Engineer: The target is the Mut7-C RNAse domain-containing protein from Desulfobacterales.

Target sequence: MQAPLSLLFAADSTLGKLVKYLRLAGFDTLLDARPPDAARLNMLAAPHRIILTRSVRVKKTIGDAQVIFIRANDPSDQMLQVFTELHLQFKDLHPLTRCALCNRLLTAVPKDKAQGRVPDYTWQQHCLFKECPECKRIYWQGTHAKRWMMRVREKISH

Starting binder: MEEKLEKLLEENNPFAIIAWMAEMNDGKLTKSQRKSMSKKMKKMGFSKKEREKILELLEKILKEENQ

A model of the two together, with the target as the first chain:
């Protein structure tokens, strides 16, 4: 099933770090940064967003059909729960598509125009840069998860 | 260990997701990430020594790639 970019999320303030990771993974994710409130979160999520919360009251008020209730404090465990419940896999990550802070789609930045806007080492080591059109934060290709998995496999096998 | 390792590294693999999250966090595994990865490997039948070896290799690789 090809569904990762069609999945939309809305989360309350109990999950701020998870929201940033979901955006980094390419998912459109809205955050209600105010104290948890079921009515506001439901309005933010309408009509098609999956609600993410750690609030028992929000879960009970909105109901289970639209809500993933997150129990863990650790963002890694939270991310794994979301992926498990939605049957998402590592291949469904689409890094370098959304701003972690603003949720805006990133736009390409030519390498020569990124010089001086990132540390020199970063500029020397990377070719692909993007920026948020709202906050202007620069992002670059950072994931090499397939590479490290192959390297772990090689070192264990030998 | 080799059969268990292949299953750990194959598709839909929580290990890869946590490693990616660590890469997004300056290439450093947090204490809680390390603990979470160890728990996942324990459920898959990895011994304590096996889990520590795999985690040490991952940390070394992430450090090298983040320099």
């Amino acid at each position: 099933m090809q569904a990762p970019l069609s999945l939309l999320f809305a989360a309350d303030s109990t999950l701020g770090k998870l929201v940033k990771y979901l955006r980094l993974a390419g998912f459109d994710t809205l955050l209600d940064a105010r104290p948890p409130d079921a009515a506001r979160l439901n309005m933010l999520a309408a009509p098609h967003r999956i609600i993410l919360t750690r609030s028992v009251r929000v879960k009970k008020t909105i109901g289970d059909a639209q809500v993933i209730f997150i129990r863990a404090n650790d963002p890694s465990d939270q991310m794994l729960q979301v992926f498990t419940e939605l049957h998402l896999q590592f291949k469904d990550l689409h890094p370098l598509t959304r701003c972690a802070l603003c949720n805006r789609l990133l736009t390409a930045v030519p390498k020569d125009k990124a010089q001086g806007r990132v540390p020199d080492y970063t500029w020397q080591q990377h070719c692909l840069f993007k920026e948020c059109p709202e906050c202007k934060r620069i992002y670059w290709q950072g994931t090499h998860a397939k590479r490290w998995m192959m390297r772990v496999r090689e070192k264990i096998s030998h | 260990m080799e059969e268990k390792l292949e299953k750990l590294l194959e598709e839909n693999n929580p290990f890869a997701i946590i490693a990616w999250m660590a890469e997004m966090n300056d290439g450093k595994l947090t204490k809680s990430q390390r603990k979470s990865m160890s728990k996942k490997m324990k459920k898959m039948g990895f011994s304590k020594k096996e889990r520590e070896k795999i985690l040490e290799l991952l940390e070394k690789i992430l450090k090298e790639e983040n320099q």

Analyst: All structures and binding outcomes here are computed predictions, not measurements.

Engineer: What does W20F+K53Q+L57A do? Binder W20, in helix 2, rests on target L24, A25, F90 and L93. In helix 4, K53 and L57 touch target I156, and L57 also meets K155.

Analyst: It is predicted to be deleterious, so the parent stays. No reliable binding arrangement emerges. Shrinking two hydrophobic side chains may weaken the packing.

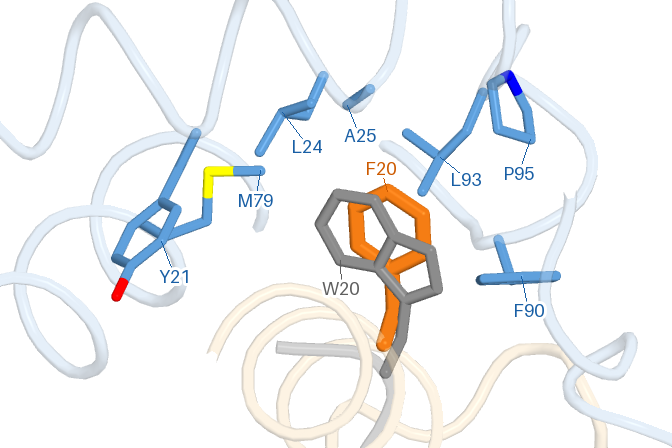
W20F near target L24, A25, F90 and L93, with the old side chain gray, the new one orange and target residues blue. Each close-up shows one of several predicted models, with close polar atoms joined by dashes; the description keeps to bonds found in a majority of the models.

Engineer: And L9F+S36K+N66A? Binder L9, in helix 1, touches target M149 and R153. S36, in helix 3, hydrogen-bonds to target D77, while loop residue N66 has no steady partner.

Analyst: This variant is predicted to bind better and becomes the parent. F9 lies against target W148 and M149, K36 forms salt bridges with target D74 and D77, and A66 grazes target W140. Aromatic packing and charge pairing could both contribute.

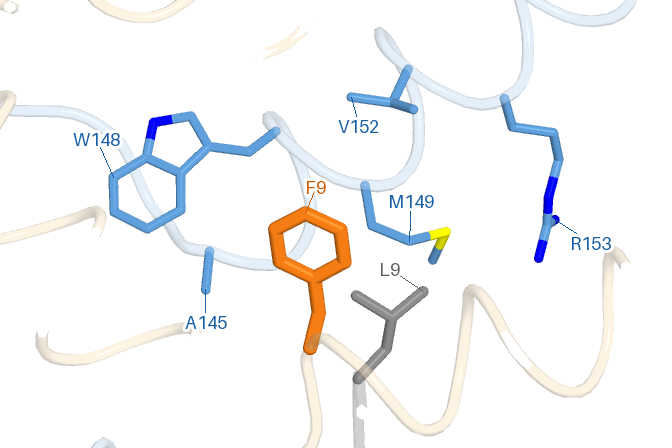
L9F beside target W148, M149 and R153.

Engineer: What about S32H? That helix 3 serine now only brushes target D74.

Analyst: It is predicted to stabilize the complex and is kept. H32 contacts target D74 and D77 and hydrogen-bonds to D77, although binder K36 loses its D74 bridge. Histidine probably reaches this acidic patch more easily than serine.

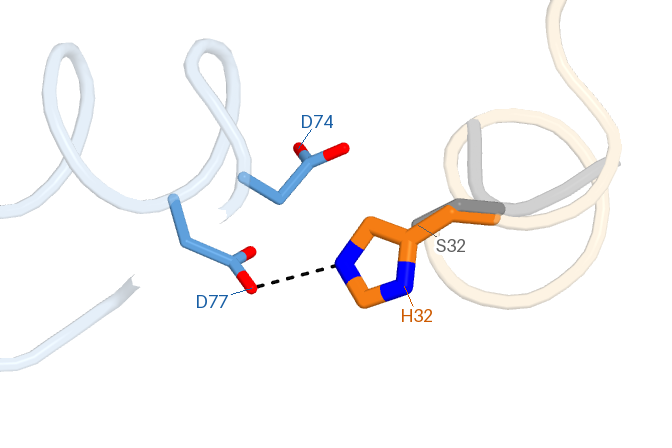
S32H beside target D74 and D77.

Engineer: How does N12D+I17L+L57A fare? Binder loop residue N12 grazes target Q89, I17 in helix 2 meets target L80, F83 and F90, and L57 touches target K155 and I156.

Analyst: The prediction is neutral, leaving the parent in place. D12 still grazes Q89, L17 trades target L80 for M79 and L93, and A57 keeps only K155. Leucine plausibly preserves the hydrophobic fit at position 17.

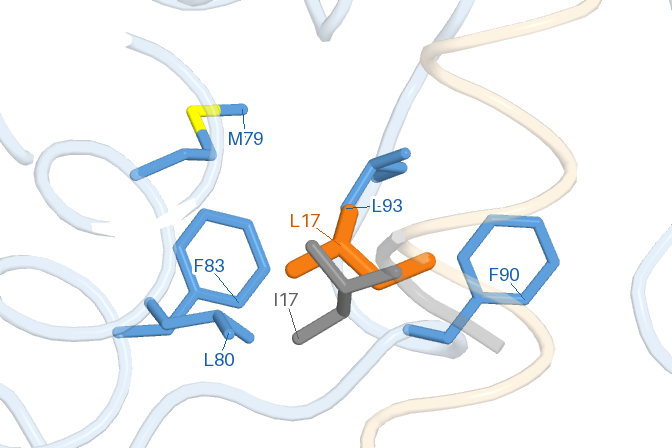
I17L among target M79, L80, F83, F90 and L93.

Engineer: And E11R+A19S+I61G? Binder E11, in helix 1, touches target K91 and shares a backbone hydrogen bond with F90. A19, in helix 2, meets target W148, and I61, in helix 4, lies on target R151, V152 and K155.

Analyst: It is predicted to bind far worse and is dropped. R11 retains both contacts, but S19 scarcely reaches W148 and G61 only brushes target H144. Lost hydrophobic packing is a likely cause, and glycine may also loosen the helix.

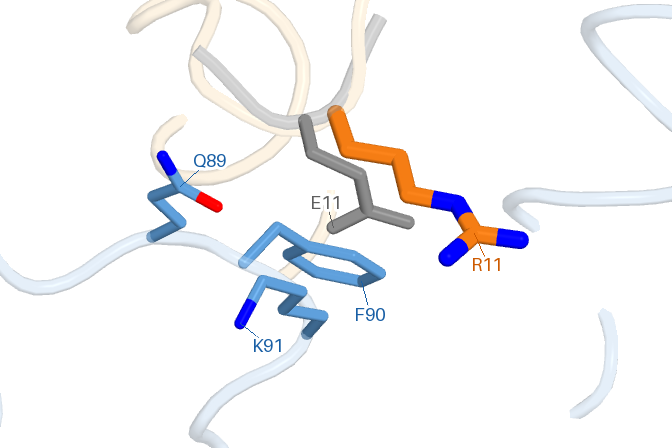
E11R beside target Q89, F90 and K91.

Engineer: What about N25D, in a binder loop that lightly touches target Y21?

Analyst: Superior by the score, it becomes the parent. D25 still hardly touches Y21, so its contacts don't explain the gain. Elsewhere, binder F9 picks up target V152, and binder E10 reaches target K146.

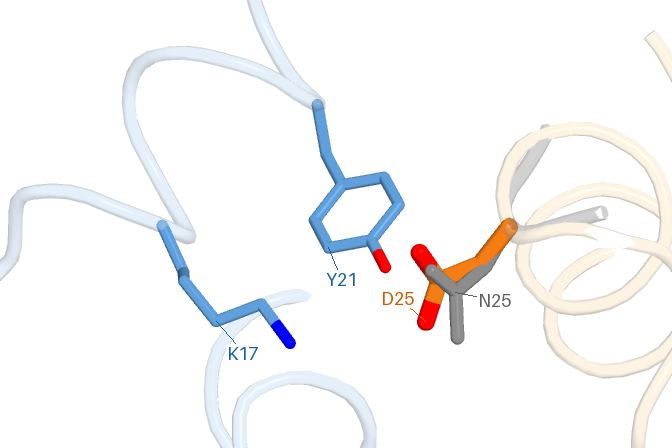
N25D near target K17 and Y21.

Engineer: And L62V? This helix 4 leucine leans on target W148.

Analyst: The mutation is predicted to be strongly deleterious and is discarded. V62 makes only marginal contact with W148. Valine is probably too short here, and its branched shape suits helices less well.

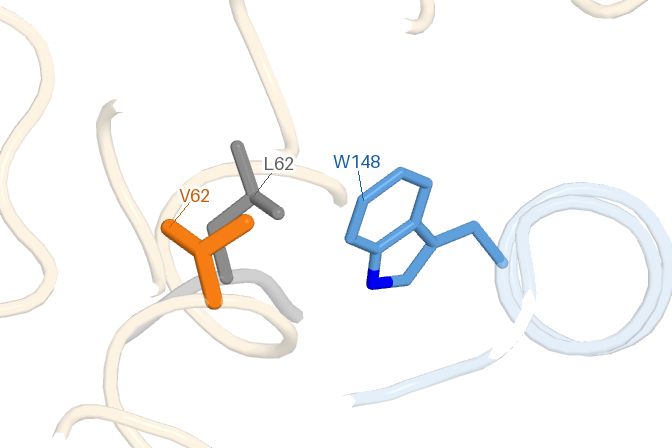
L62V beside target W148.

Engineer: What happens with I17T+M24F+I54A? Binder I17 sits on target L80, F83 and F90, M24 in helix 2 touches target L24, and I54 in helix 4 grazes target V152 and I156.

Analyst: They are predicted to destabilize the complex greatly, so the parent stands. The binder shifts: T17 trades target F83 for S76, F24 adds a backbone hydrogen bond to target K20, and A54 meets target W148. Polar threonine in a hydrophobic patch may be partly responsible.

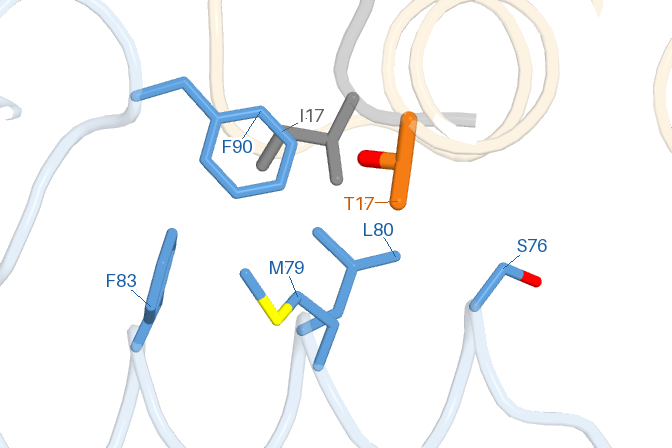
I17T near target S76, L80, F83 and F90.

Engineer: And E23L? Binder E23, in helix 2, hydrogen-bonds to target T143 and rests against W148.

Analyst: It is predicted to be neutral and is not adopted. L23 loses the hydrogen bonds and just skims W148. Those bonds may be dispensable, or offset by gains such as a salt bridge from binder E6 to target R153.

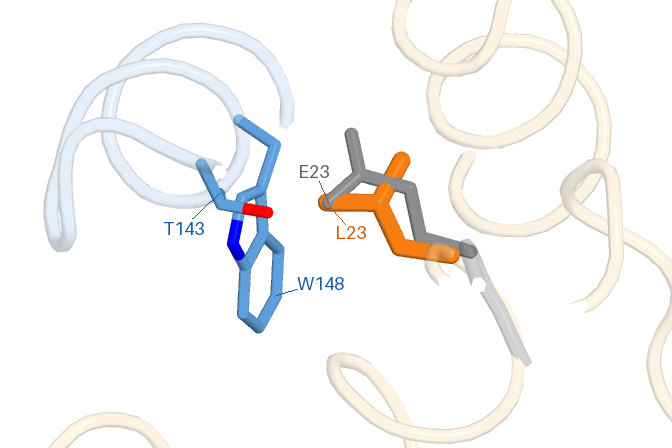
E23L beside target T143 and W148.

Engineer: How about M24V+H32R+E64V? Binder M24 touches target L24, H32 engages target D74 and D77, and E64, in helix 4, forms a salt bridge with target R151.

Analyst: This variant is far inferior by the score and is set aside. V24 adds target Y21, but R32 keeps only D74, and V64 merely grazes target Y121. Losing the D77 hydrogen bond and the R151 bridge could both matter.

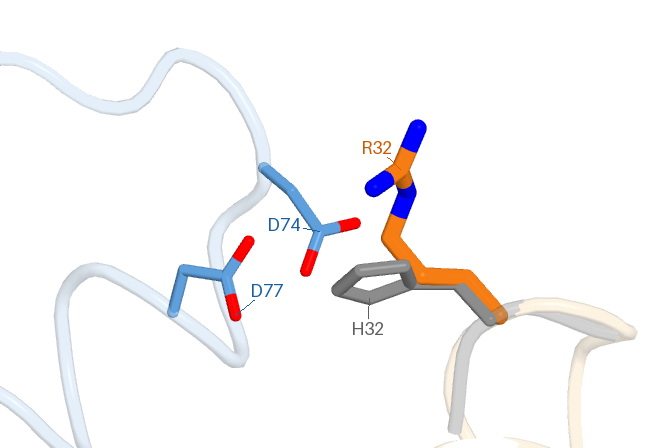
H32R beside target D74 and D77.

Engineer: And E23R+Q33H+L58H? Binder E23 contacts target T143 and W148, Q33 in helix 3 hydrogen-bonds to target S76, and L58 in helix 4 touches target W148.

Analyst: Predicted binding is much worse, and the parent remains. The binder cannot be placed confidently, so new contacts are unknown. Disturbed packing around W148 is one possible cause.

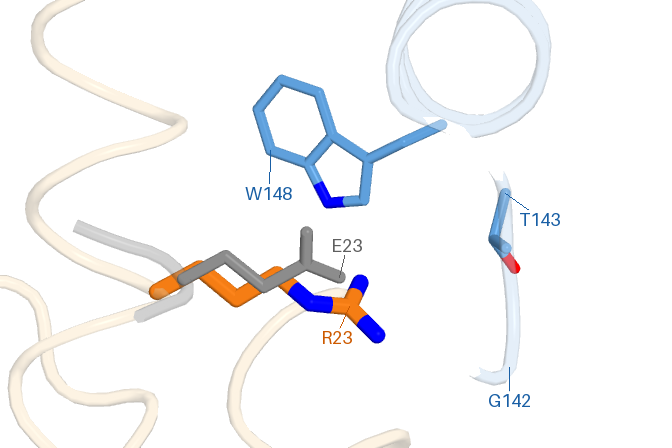
E23R near target G142, T143 and W148.

Engineer: What does W20F do alone? The binder's tryptophan still rests on target L24, A25, F90 and L93.

Analyst: It is predicted to destabilize the complex, so tryptophan stays. F20 keeps those partners and adds target P95, which leaves the decline unexplained. The larger indole ring may fill the site better.

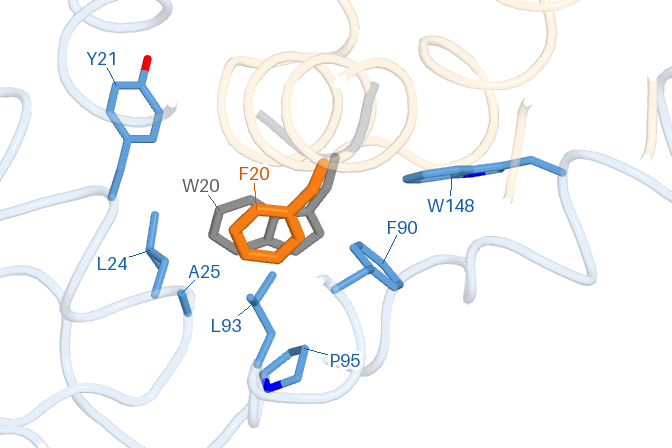
W20F among target L24, A25, F90, L93 and P95.

Engineer: And W20A+K36Y+E64Q? Binder W20 occupies that same patch, K36 pairs with target D77 and touches L80, and E64 pairs with target R151.

Analyst: The set is predicted to be severely deleterious and is rejected. It yields no dependable arrangement. Removing a large ring and two paired charges together probably costs too much.

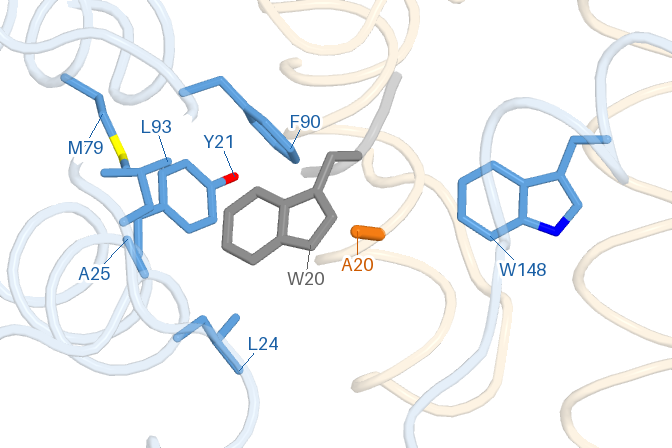
W20A near target L24, A25, F90 and L93.

Engineer: What about N13T+A16Q+M24H, all in helix 2? Binder N13 touches target Q89 and hydrogen-bonds to the F90 backbone, A16 meets target F90, and M24 meets target L24.

Analyst: Together they are predicted to be beneficial and are carried forward. Each position keeps its partners, while binder I17 gains target M79 and L93, and binder W20 gains target Y21. Helix 2 may sit more snugly, though no single mutation can be credited.

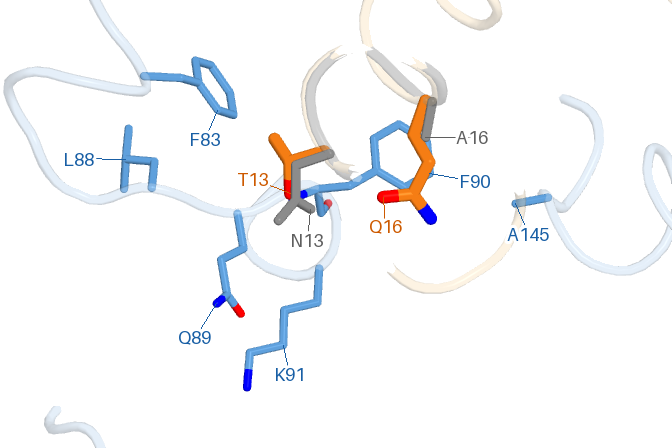
N13T+A16Q beside target Q89 and F90.

Engineer: And K36R+E64W+E65V? Binder K36 pairs with target D77, E64 with target R151, and its helix 4 neighbor E65 with target R147 and R151.

Analyst: It is inferior by the score, so the parent holds. R36 preserves the D77 bridge, but W64 simply lies against R151, and V65 brushes target T143. The lost acid-arginine pairs are the likeliest cost.

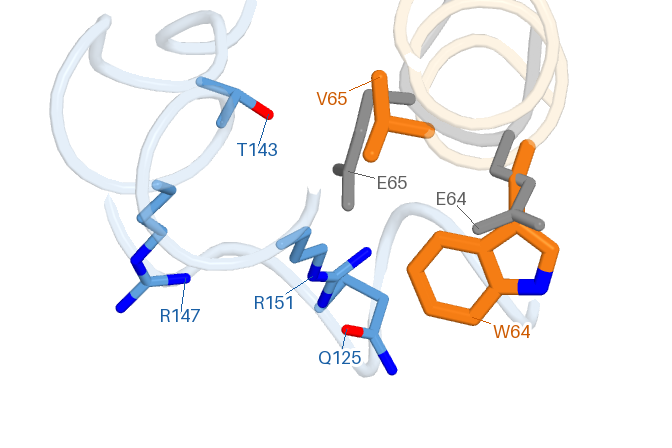
E64W+E65V near target T143, R147 and R151.

Engineer: How does F9E+I17L+E23R fare? Binder F9 covers target W148, M149 and V152, I17 meets target M79, L80, F83, F90 and L93, and E23 hydrogen-bonds to target T143 and W148.

Analyst: It is predicted to bind worse and is not kept. E9 retains M149 and bridges to target R153, L17 loses F90, and R23 touches target G142 and W148 without hydrogen bonds. Earlier variants changing positions 17 and 23 are neutral, which suggests the missing aromatic ring matters, though R23's positive charge could too.

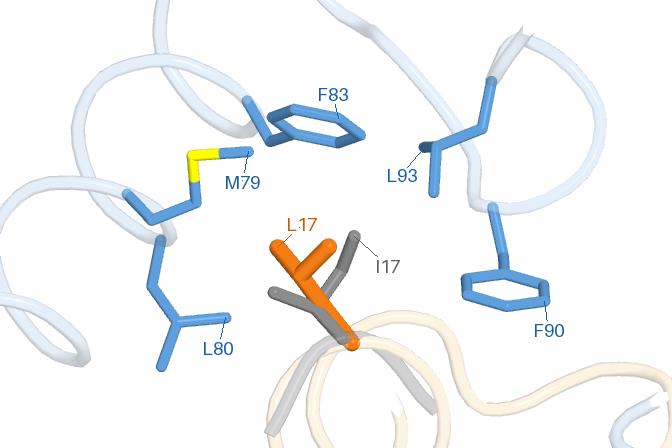
I17L among target M79, L80, F83, F90 and L93.

Engineer: Which design is best overall?

Analyst: The one carrying L9F+N13T+A16Q+M24H+N25D+S32H+S36K+N66A. It is predicted to bind far better than the starting binder, with a confidently modelled interface.

Final binder: MEEKLEKLFEENTPFQIIAWMAEHDDGKLTKHQRKKMSKKMKKMGFSKKEREKILELLEKILKEEAQ

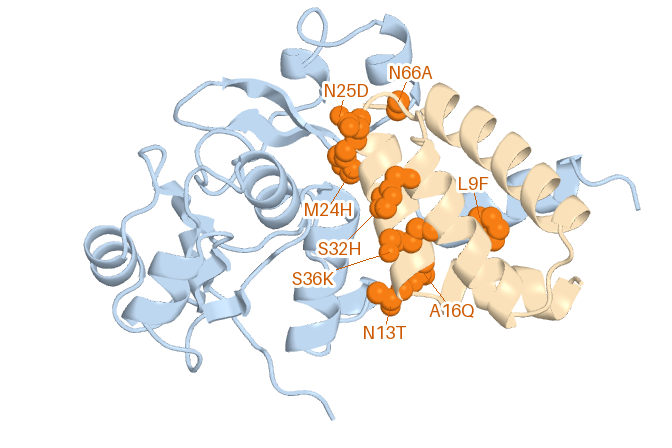
The final complex, with the target pale blue, the binder pale orange and side chains that differ from the start as orange spheres.

Engineer: What does this target want from a binder?

Analyst: The predictions favor large hydrophobic side chains on two patches. Binder I17, W20 and M21 cover the target surface around Y21, L24, M79 and F90. Binder F9, L58, I61 and L62 gather around target W148 and V152.

Complementary polar groups flank them: binder H32 and K36 at target D74 and D77, and binder glutamates 64 and 65 at target R151 and R147. Aspartate is also favored at binder position 25, for unclear reasons, while position 23 tolerates leucine.

The clearest things to avoid are shrinking binder W20 or L62, since each is predicted to be deleterious alone. Combined variants argue, less directly, against polar residues at binder positions 9, 17 and 58, glycine at 61, and removing the acids that face the target's arginines.